# Fitting an antibody to a helical face and an exposed loop

An exposed protein backbone asks for well-placed hydrogen bonds, while a helical face that mixes greasy and charged side chains asks for nonpolar cover that leaves its charges satisfied. This site on a cytochrome c biogenesis protein from Veronia posed both problems to an antibody Fv.

Target sequence: MAKNTLPSDSEKFAVVFTTYSDDAMGKLLIHTLLEEKWAACIQVYPVQSFYNWQGEIQSDDEKLVLIKTRRALFDGLCARILSLHSYEVPEIVMLPVMDGAADYLEWIKTNCRQA

Starting Fv: VH: QVQLPESGPRLVKPSETLSLTCSVSGESISSSIHPYTWIRQHPGKGLEWIGNIFPFGVTFYSPSLKTRLTISIDTSKNQFYLRLNSATAADTAVYYCARYMIPYEDEELGGDDYAVWGQGTTVTVSS VL: DIVMTQSPLSLPVTPGEPASISCRSSQSKGRKGARTRVDWYLQKPGQSPQLLIYLTSNRLSGVPDRFSGSGSGTYFTLKISRVEAEDVGVYYCMQDNPLANTFGQGTKVEIK

A model of the two together, with the target as the first chain:
Amino acid sequence: MAKNTLPSDSEKFAVVFTTYSDDAMGKLLIHTLLEEKWAACIQVYPVQSFYNWQGEIQSDDEKLVLIKTRRALFDGLCARILSLHSYEVPEIVMLPVMDGAADYLEWIKTNCRQA
Amino acid sequence: QVQLPESGPRLVKPSETLSLTCSVSGESISSSIHPYTWIRQHPGKGLEWIGNIFPFGVTFYSPSLKTRLTISIDTSKNQFYLRLNSATAADTAVYYCARYMIPYEDEELGGDDYAVWGQGTTVTVSS
Amino acid sequence: DIVMTQSPLSLPVTPGEPASISCRSSQSKGRKGARTRVDWYLQKPGQSPQLLIYLTSNRLSGVPDRFSGSGSGTYFTLKISRVEAEDVGVYYCMQDNPLANTFGQGTKVEIK
Repeated sequence: MAKNTLPSDSEKFAVVFTTYSDDAMGKLLIHTLLEEKWAACIQVYPVQSFYNWQGEIQSDDEKLVLIKTRRALFDGLCARILSLHSYEVPEIVMLPVMDGAADYLEWIKTNCRQA
Repeated sequence: QVQLPESGPRLVKPSETLSLTCSVSGESISSSIHPYTWIRQHPGKGLEWIGNIFPFGVTFYSPSLKTRLTISIDTSKNQFYLRLNSATAADTAVYYCARYMIPYEDEELGGDDYAVWGQGTTVTVSS
Repeated sequence: DIVMTQSPLSLPVTPGEPASISCRSSQSKGRKGARTRVDWYLQKPGQSPQLLIYLTSNRLSGVPDRFSGSGSGTYFTLKISRVEAEDVGVYYCMQDNPLANTFGQGTKVEIK
């Protein structure tokens, strides 16, 4: 029998993005999200951000945070980032993982909390 | 039942280091992600935040004290510490330790665990 | 460099009447500016501070419902709908942000 074509959110994965600029804030976010198992893996790399704020183009040096997790966890993960983050308007967006190596996706599943 | 008694010398000479210990009982620092905090209150004045430490070693310091300040933690002794170098009479205060949670956005919390304060210890900086 | 400014600094009250204390943050604007939410504490004479309100408007369990908090942006208010004699003491707002946990100067609430 063929598998369902509309899998539950518990069988789907995501990369969630956020940013920070203060190194202590970054360590707080990363350690908390991993310790509480909101994420299986977090990768960080430097970025330069440009955006409009109150009619002015601003630029910042930041770190982009890539959070590998289960899609079903997004609402809770977002709430946790908001509770920890210092920014007035933090970036928190989710991209779906459409496919991945089977063992890696299974590793994400087993290293994240249940929804 | 969580308690955070402060201890250390009550008299410190000018230019010496002010050193305090907060002993945590009723919870284990090593199993916590909560910030552990130092606060002080000058005679007849308001509360002043000094800084925090998280169990994994990350610290946040008041900008006005940062250059003289070290907060550290020893999870095996279940204690955290305050060191304030180059003490002056202006550092005379009651020093409190505290532990608070960082709750989820819009989360409702019950119970007595959200914020716990020590009873405070008076430190006088005087020759 | 966050400054929390309370008003008034002294608030004499008659029991049974309402009281209101304000707290203003000096936060500069910007996406990366420190988000301002406040906790409210009461320090009764000879005691350690006790938490009343967290994250601007959430009353801690066991705090009487005559206490309420509100606000947004840089302006926050603690209200006591009907002051009781046990409510005397110094009230502090505190910035609830890991990077900046600064206190306001305090508001002394006293009878008469």

The structures and effects on binding described here were a prediction model's best guesses, and none was measured. Numbering runs sequentially along each chain rather than following an antibody scheme. Binder residues are marked heavy or light, and unmarked residues belong to the target. Each variant was built on, and compared with, the best design so far, called the template.

At the start, heavy CDR-H2 lay against the helix bearing Ala24 and Leu28, and CDR-H3 against the helix around Arg80. Light CDR-L1 followed the loop from His85 to Val89, while CDR-L3 spanned Met25 and Ser86.

## The light chain along the target loop

The predicted effect of heavy Tyr104→Gln + light Lys32→Tyr + light Asn97→His was strongly negative. Heavy Tyr104 had hydrogen-bonded to Glu36 and Trp38 and rested against Trp38, Ala79 and Arg80; glutamine kept only the Arg80 contact. Light Tyr32 gave up a salt bridge to Asp60, though it made new hydrogen bonds, including one to Glu62. Light His97 bonded to the backbone of His85 instead of Ser86. Any of these changes could have contributed.

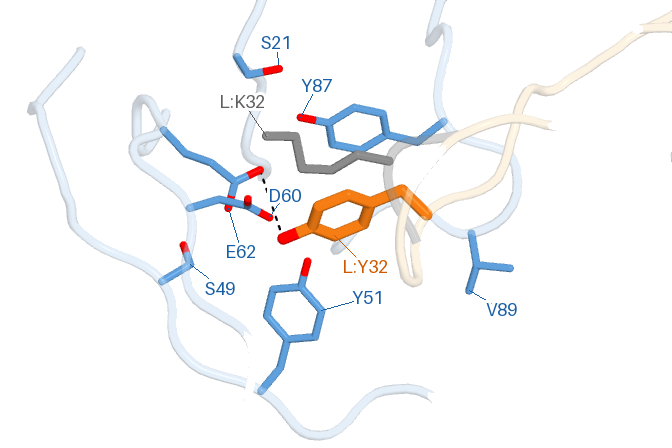
Light Lys32→Tyr near Asp60, Glu62 and Tyr87, with the old side chain gray, the new one orange and target residues blue. In every panel, a dashed line is a polar contact in that particular model; the discussion ignores those that don't recur across predictions.

Light Arg31→Leu + light Asn97→Ser was expected to reduce affinity. Leucine lost the arginine's salt bridge to Glu62, but reached Trp53 and preserved the main-chain bonds to Glu88 and Val89. Serine made no lasting contact, perhaps being too short to reach the Ser86 backbone as asparagine had.

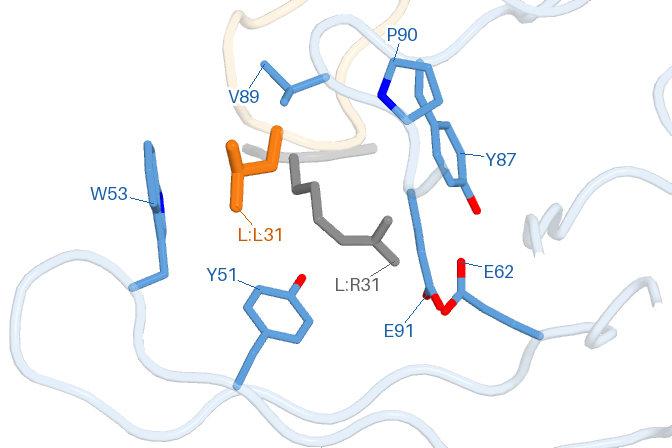
Light Arg31→Leu among target Tyr51, Trp53, Glu62 and Val89.

## CDR-H2 and the light-chain loops

Heavy Phe60→Leu + heavy Pro103→Glu was predicted to destabilize the complex. The phenylalanine had covered Ala24, Met25 and Leu28, whereas leucine only grazed Ala24. Heavy position 103 remained peripheral, although its neighbours lost contacts with Ser83 and Trp38. Uncovering the nonpolar patch and disturbing CDR-H3 were both plausible costs.

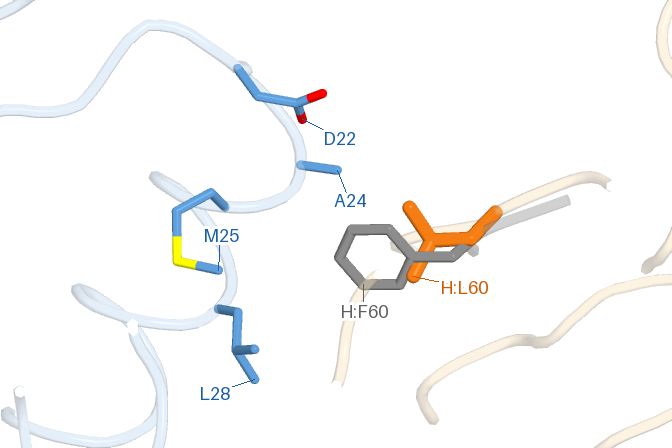
Heavy Phe60→Leu opposite target Ala24, Met25 and Leu28.

For heavy Phe60→His + light Gly33→Ala, the predicted effect was negative. Histidine found no stable contact with the patch, while alanine retained the glycine's backbone bond to Glu88. Both replacements of heavy Phe60 had now shed packing, suggesting that a large nonpolar ring suited this spot, though neither was tested alone.

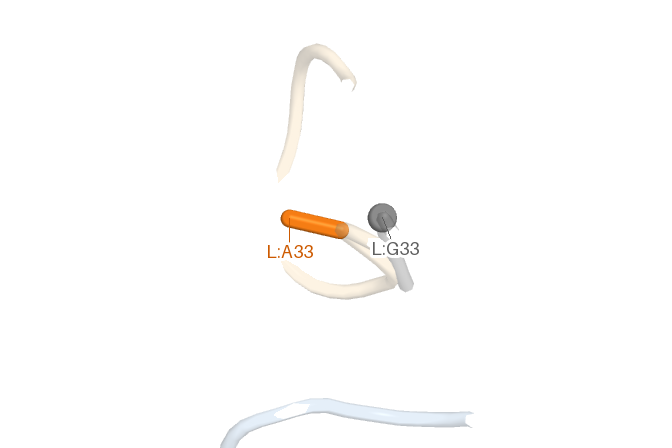
Light Gly33→Ala, with no target residue near enough to be drawn.

Light Gly33→Leu + light Arg35→Leu was expected to lower affinity. Both positions kept their main-chain hydrogen bonds, but the arginine's bonds to the Leu82 and His85 backbone disappeared, along with its packing against Glu88. A guanidinium group can donate to several carbonyls at the end of a helix, and leucine's inability to do so probably mattered.

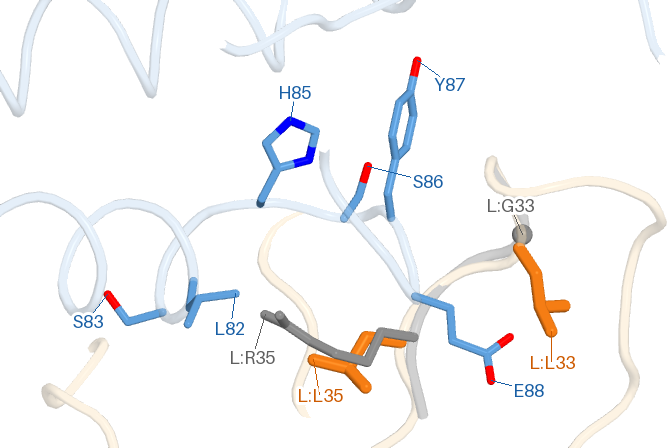
Light Gly33→Leu + light Arg35→Leu beside target Leu82, His85, Ser86 and Glu88.

With heavy Val58→Asp + light Pro98→Phe, the complex was predicted to be less stable. Aspartate gained a salt bridge to Lys27 but gave up the valine's contact with Ala24. Phenylalanine settled against Leu84, leaving Met25 and Leu28, which proline had touched. The new charge pair apparently did not make up for the combined losses.

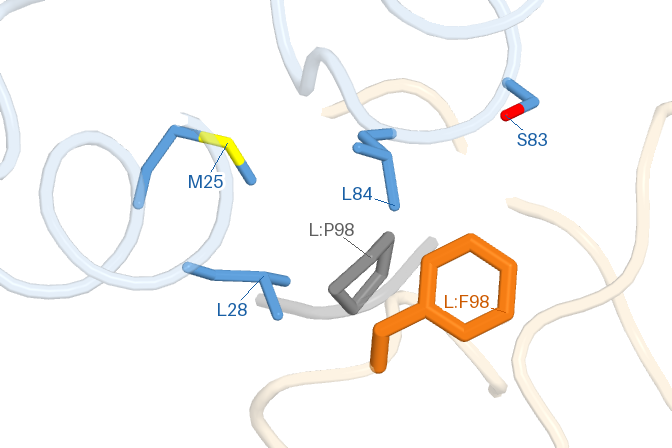
Light Pro98→Phe with target Met25, Leu28, Ser83 and Leu84.

Heavy Phe56→Asp + light Lys29→Trp + light Ala34→Tyr was expected to reduce affinity sharply. Heavy Phe56 had lain against Leu28 and His31, while the two light residues had only brushed Trp53 and Ser86, respectively. The variant could not be placed reliably on the target, so no new contacts were available to explain the result.

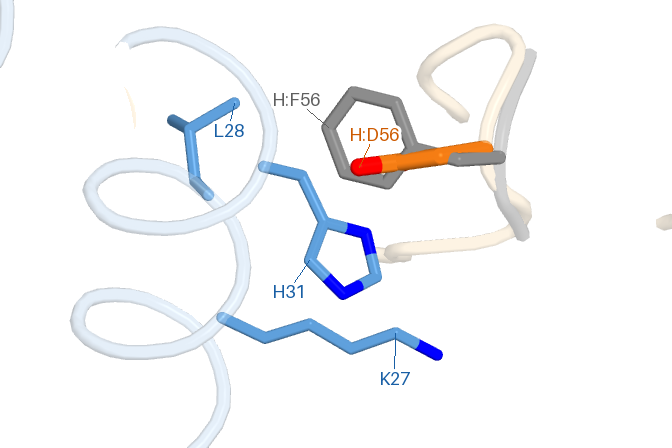
Heavy Phe56→Asp with target Lys27, Leu28 and His31.

## CDR-H1 and the centre of CDR-L1

The predicted effect of heavy Ser32→Thr + light Arg31→Pro was positive, and this variant became the template. Proline gave up the arginine's salt bridge but nestled against Tyr51, Trp53 and Val89, with main-chain pairing to the target loop preserved. Its compact ring may have suited the aromatic surface while stiffening CDR-L1. Heavy position 32 had no persistent contact before or after, although neighbouring heavy Ile33 gained one with target Thr32. The contacts pointed toward the proline, but the two mutations were not separated.

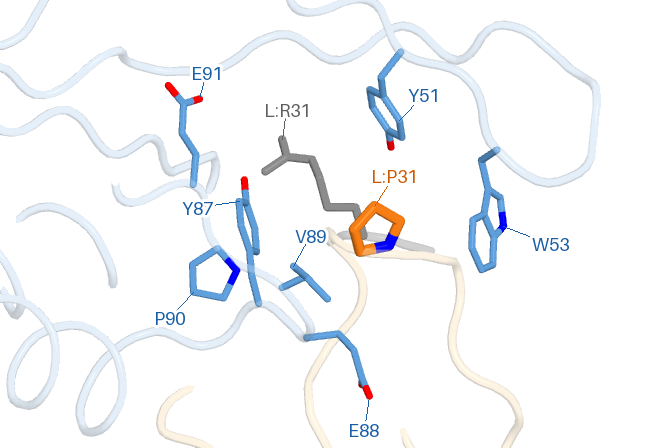
Light Arg31→Pro among target Tyr51, Trp53 and Val89.

Light Ser28→Tyr + light Arg35→Ala + light Pro98→Tyr was predicted to destabilize the complex greatly. Light Tyr28 gained a contact with Glu88, and light Tyr98 exchanged Met25 for Leu28 and Leu84. Alanine lost the arginine's packing and its side-chain hydrogen bonds, which in this template went to the Ser83 and His85 backbone. Added aromatic contact seemed a poor substitute for what was removed.

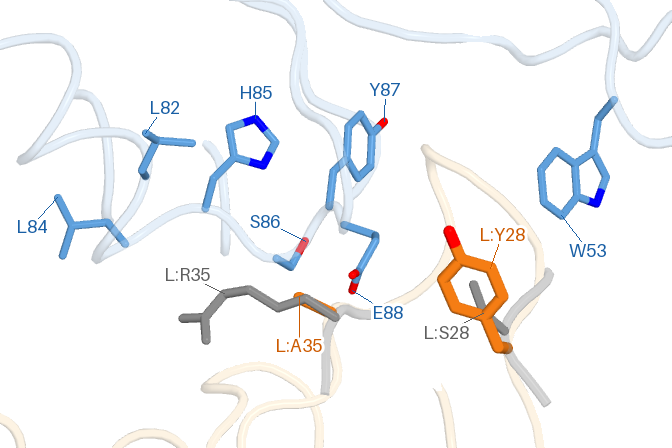
Light Ser28→Tyr + light Arg35→Ala near target Trp53, His85, Ser86 and Glu88.

## CDR-H3 and the acidic rim

Heavy Ile102→Gln + light Lys32→Tyr had a negative predicted effect. Isoleucine had packed against Ser83 and Leu84 and bonded through its backbone to Arg80; glutamine offered only a hydrogen bond to the Ser83 backbone. Tyrosine preserved the lysine's packing but could not form its salt bridges to Asp60 and Glu62. Either the nonpolar or the electrostatic loss could have been responsible.

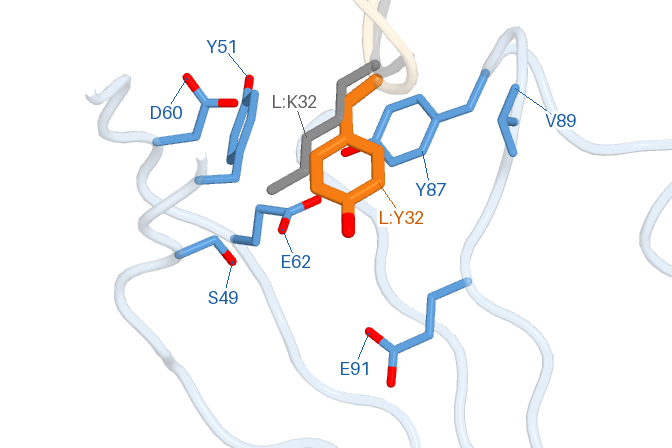
Light Lys32→Tyr with target Tyr51, Asp60, Glu62 and Tyr87.

Heavy Phe56→Gly + heavy Tyr104→Leu was expected to leave affinity about unchanged, and the template was kept. Glycine lost the contact with His31, and leucine retained Arg80 but not Trp38 or Ala79. Heavy Val58 picked up Leu28, perhaps in partial compensation. Neither ring appeared indispensable in this template, a reason for caution in blaming the earlier large setbacks on their removal alone.

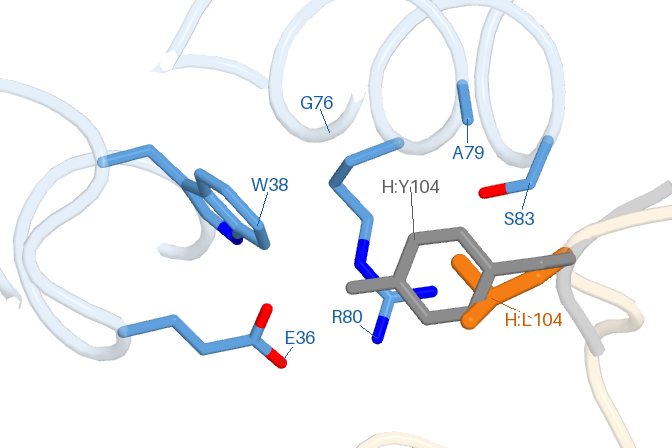
Heavy Tyr104→Leu near target Trp38, Ala79 and Arg80.

Light Ser28→Thr + light Gly30→Ile + light Leu99→Glu was predicted to destabilize the complex. The threonine and isoleucine only skimmed the target. Glutamate hydrogen-bonded to Ser86 but put a negative charge beside Asp22, which leucine had simply packed against. Repulsion was a likely cost, as was the loss of the bond from light Asn97 to the Ser86 backbone.

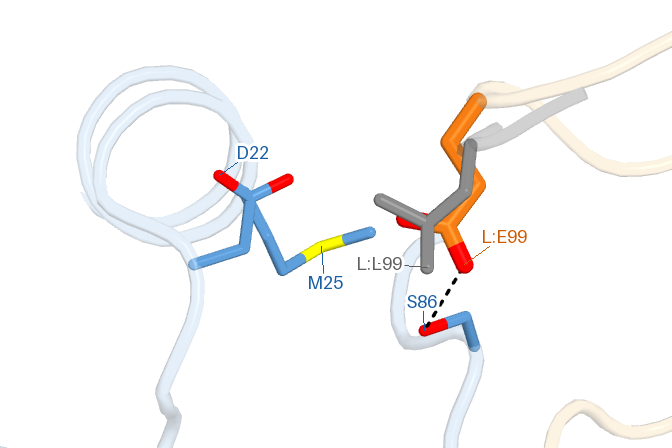
Light Leu99→Glu beside target Asp22, Met25 and Ser86.

For heavy Ile102→Leu + light Gly30→Leu + light Arg35→Ser, a large drop in affinity was expected. Light Gly30 had been marginal, but the isoleucine and arginine had together held the stretch around Ser83, where the helix gives way to the loop. Changing both may have loosened that hold, although the modelled arrangement was too uncertain to show new contacts.

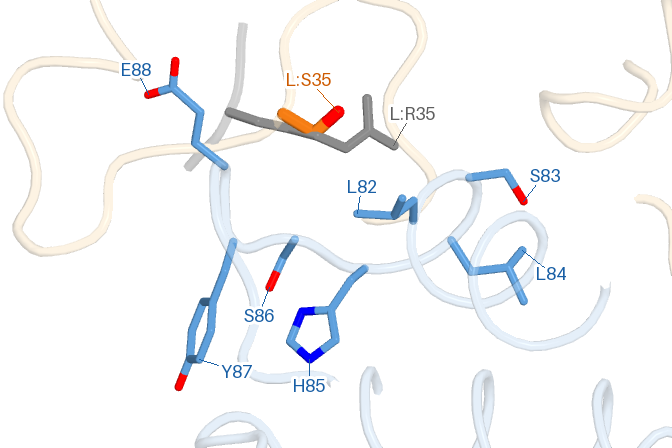
Light Arg35→Ser with the target stretch from Leu82 to Glu88.

## CDR-H1 beside Glu36 and Arg80

Heavy Ile33→Met + heavy Pro35→Phe + heavy Gly110→Ser was expected to enhance affinity and became the template. Methionine left target Thr32 and only grazed Glu36 and Arg80, and the other two positions had no lasting contact before or after. The gains lay elsewhere: heavy Thr32 now hydrogen-bonded to Glu36 and, through its backbone, to Arg80, while the heavy Phe56 backbone bonded to Lys27. Meanwhile, heavy Ile102 lost its bond to Arg80, heavy Phe60 its contact with Leu28, and light Lys32 its bridge to Asp60. Replacing the proline may have let CDR-H1 settle differently, but no single mutation could be credited.

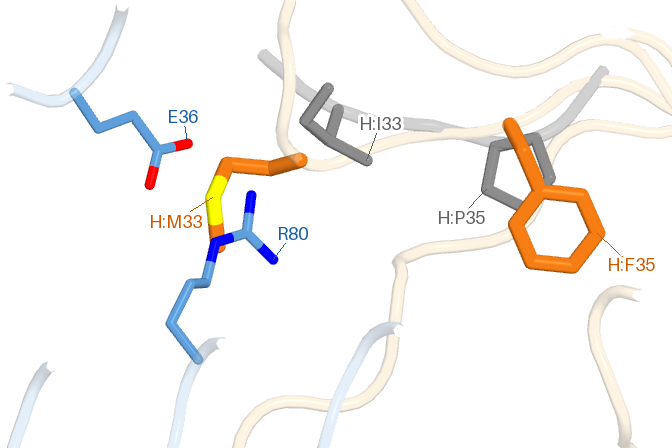
Heavy Ile33→Met + heavy Pro35→Phe near target Glu36 and Arg80, with the old binder laid onto the new pose.

## The interface as a whole

The best design carried heavy Ser32→Thr + heavy Ile33→Met + heavy Pro35→Phe + heavy Gly110→Ser + light Arg31→Pro. Its interface was modelled confidently, and the predicted effect relative to the start was strongly positive.

Final Fv: VH: QVQLPESGPRLVKPSETLSLTCSVSGESISSTMHFYTWIRQHPGKGLEWIGNIFPFGVTFYSPSLKTRLTISIDTSKNQFYLRLNSATAADTAVYYCARYMIPYEDEELSGDDYAVWGQGTTVTVSS VL: DIVMTQSPLSLPVTPGEPASISCRSSQSKGPKGARTRVDWYLQKPGQSPQLLIYLTSNRLSGVPDRFSGSGSGTYFTLKISRVEAEDVGVYYCMQDNPLANTFGQGTKVEIK

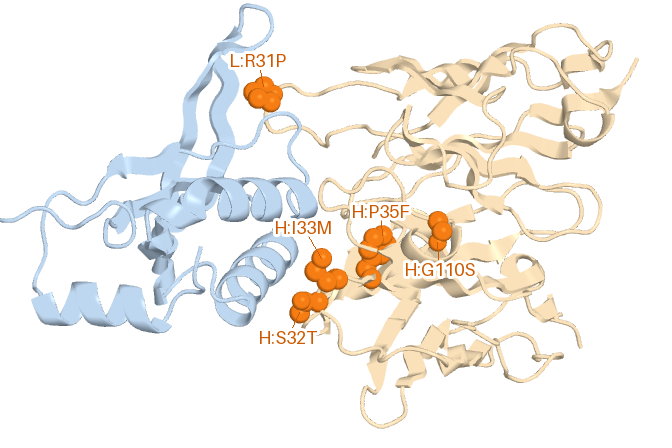
The final complex, with the target pale blue, the binder pale orange and side chains that differ from the start as orange spheres.

Because mutations always came in groups, the preferences at each position remained inferences. Along the target loop, the predictions favored main-chain pairing with CDR-L1, supported by light Pro31 against Tyr51 and Trp53 and a positive light Lys32 near Glu62. They also favored side chains that donate hydrogen bonds to the His85 and Ser86 backbone, as light Arg35 and light Asn97 did.

On the helices, they favored nonpolar cover from heavy Phe60, heavy Val58, heavy Ile102 and a compact light Pro98, with a small polar heavy Thr32 reaching Glu36. Heavy Phe54 covered Leu28 but was never varied, and the rings at heavy positions 56 and 104 looked negotiable. The predictions argued against an acid at light position 99 beside Asp22, bulky aromatics at light position 98, a smaller or more polar residue at heavy position 60, and giving up light Arg35.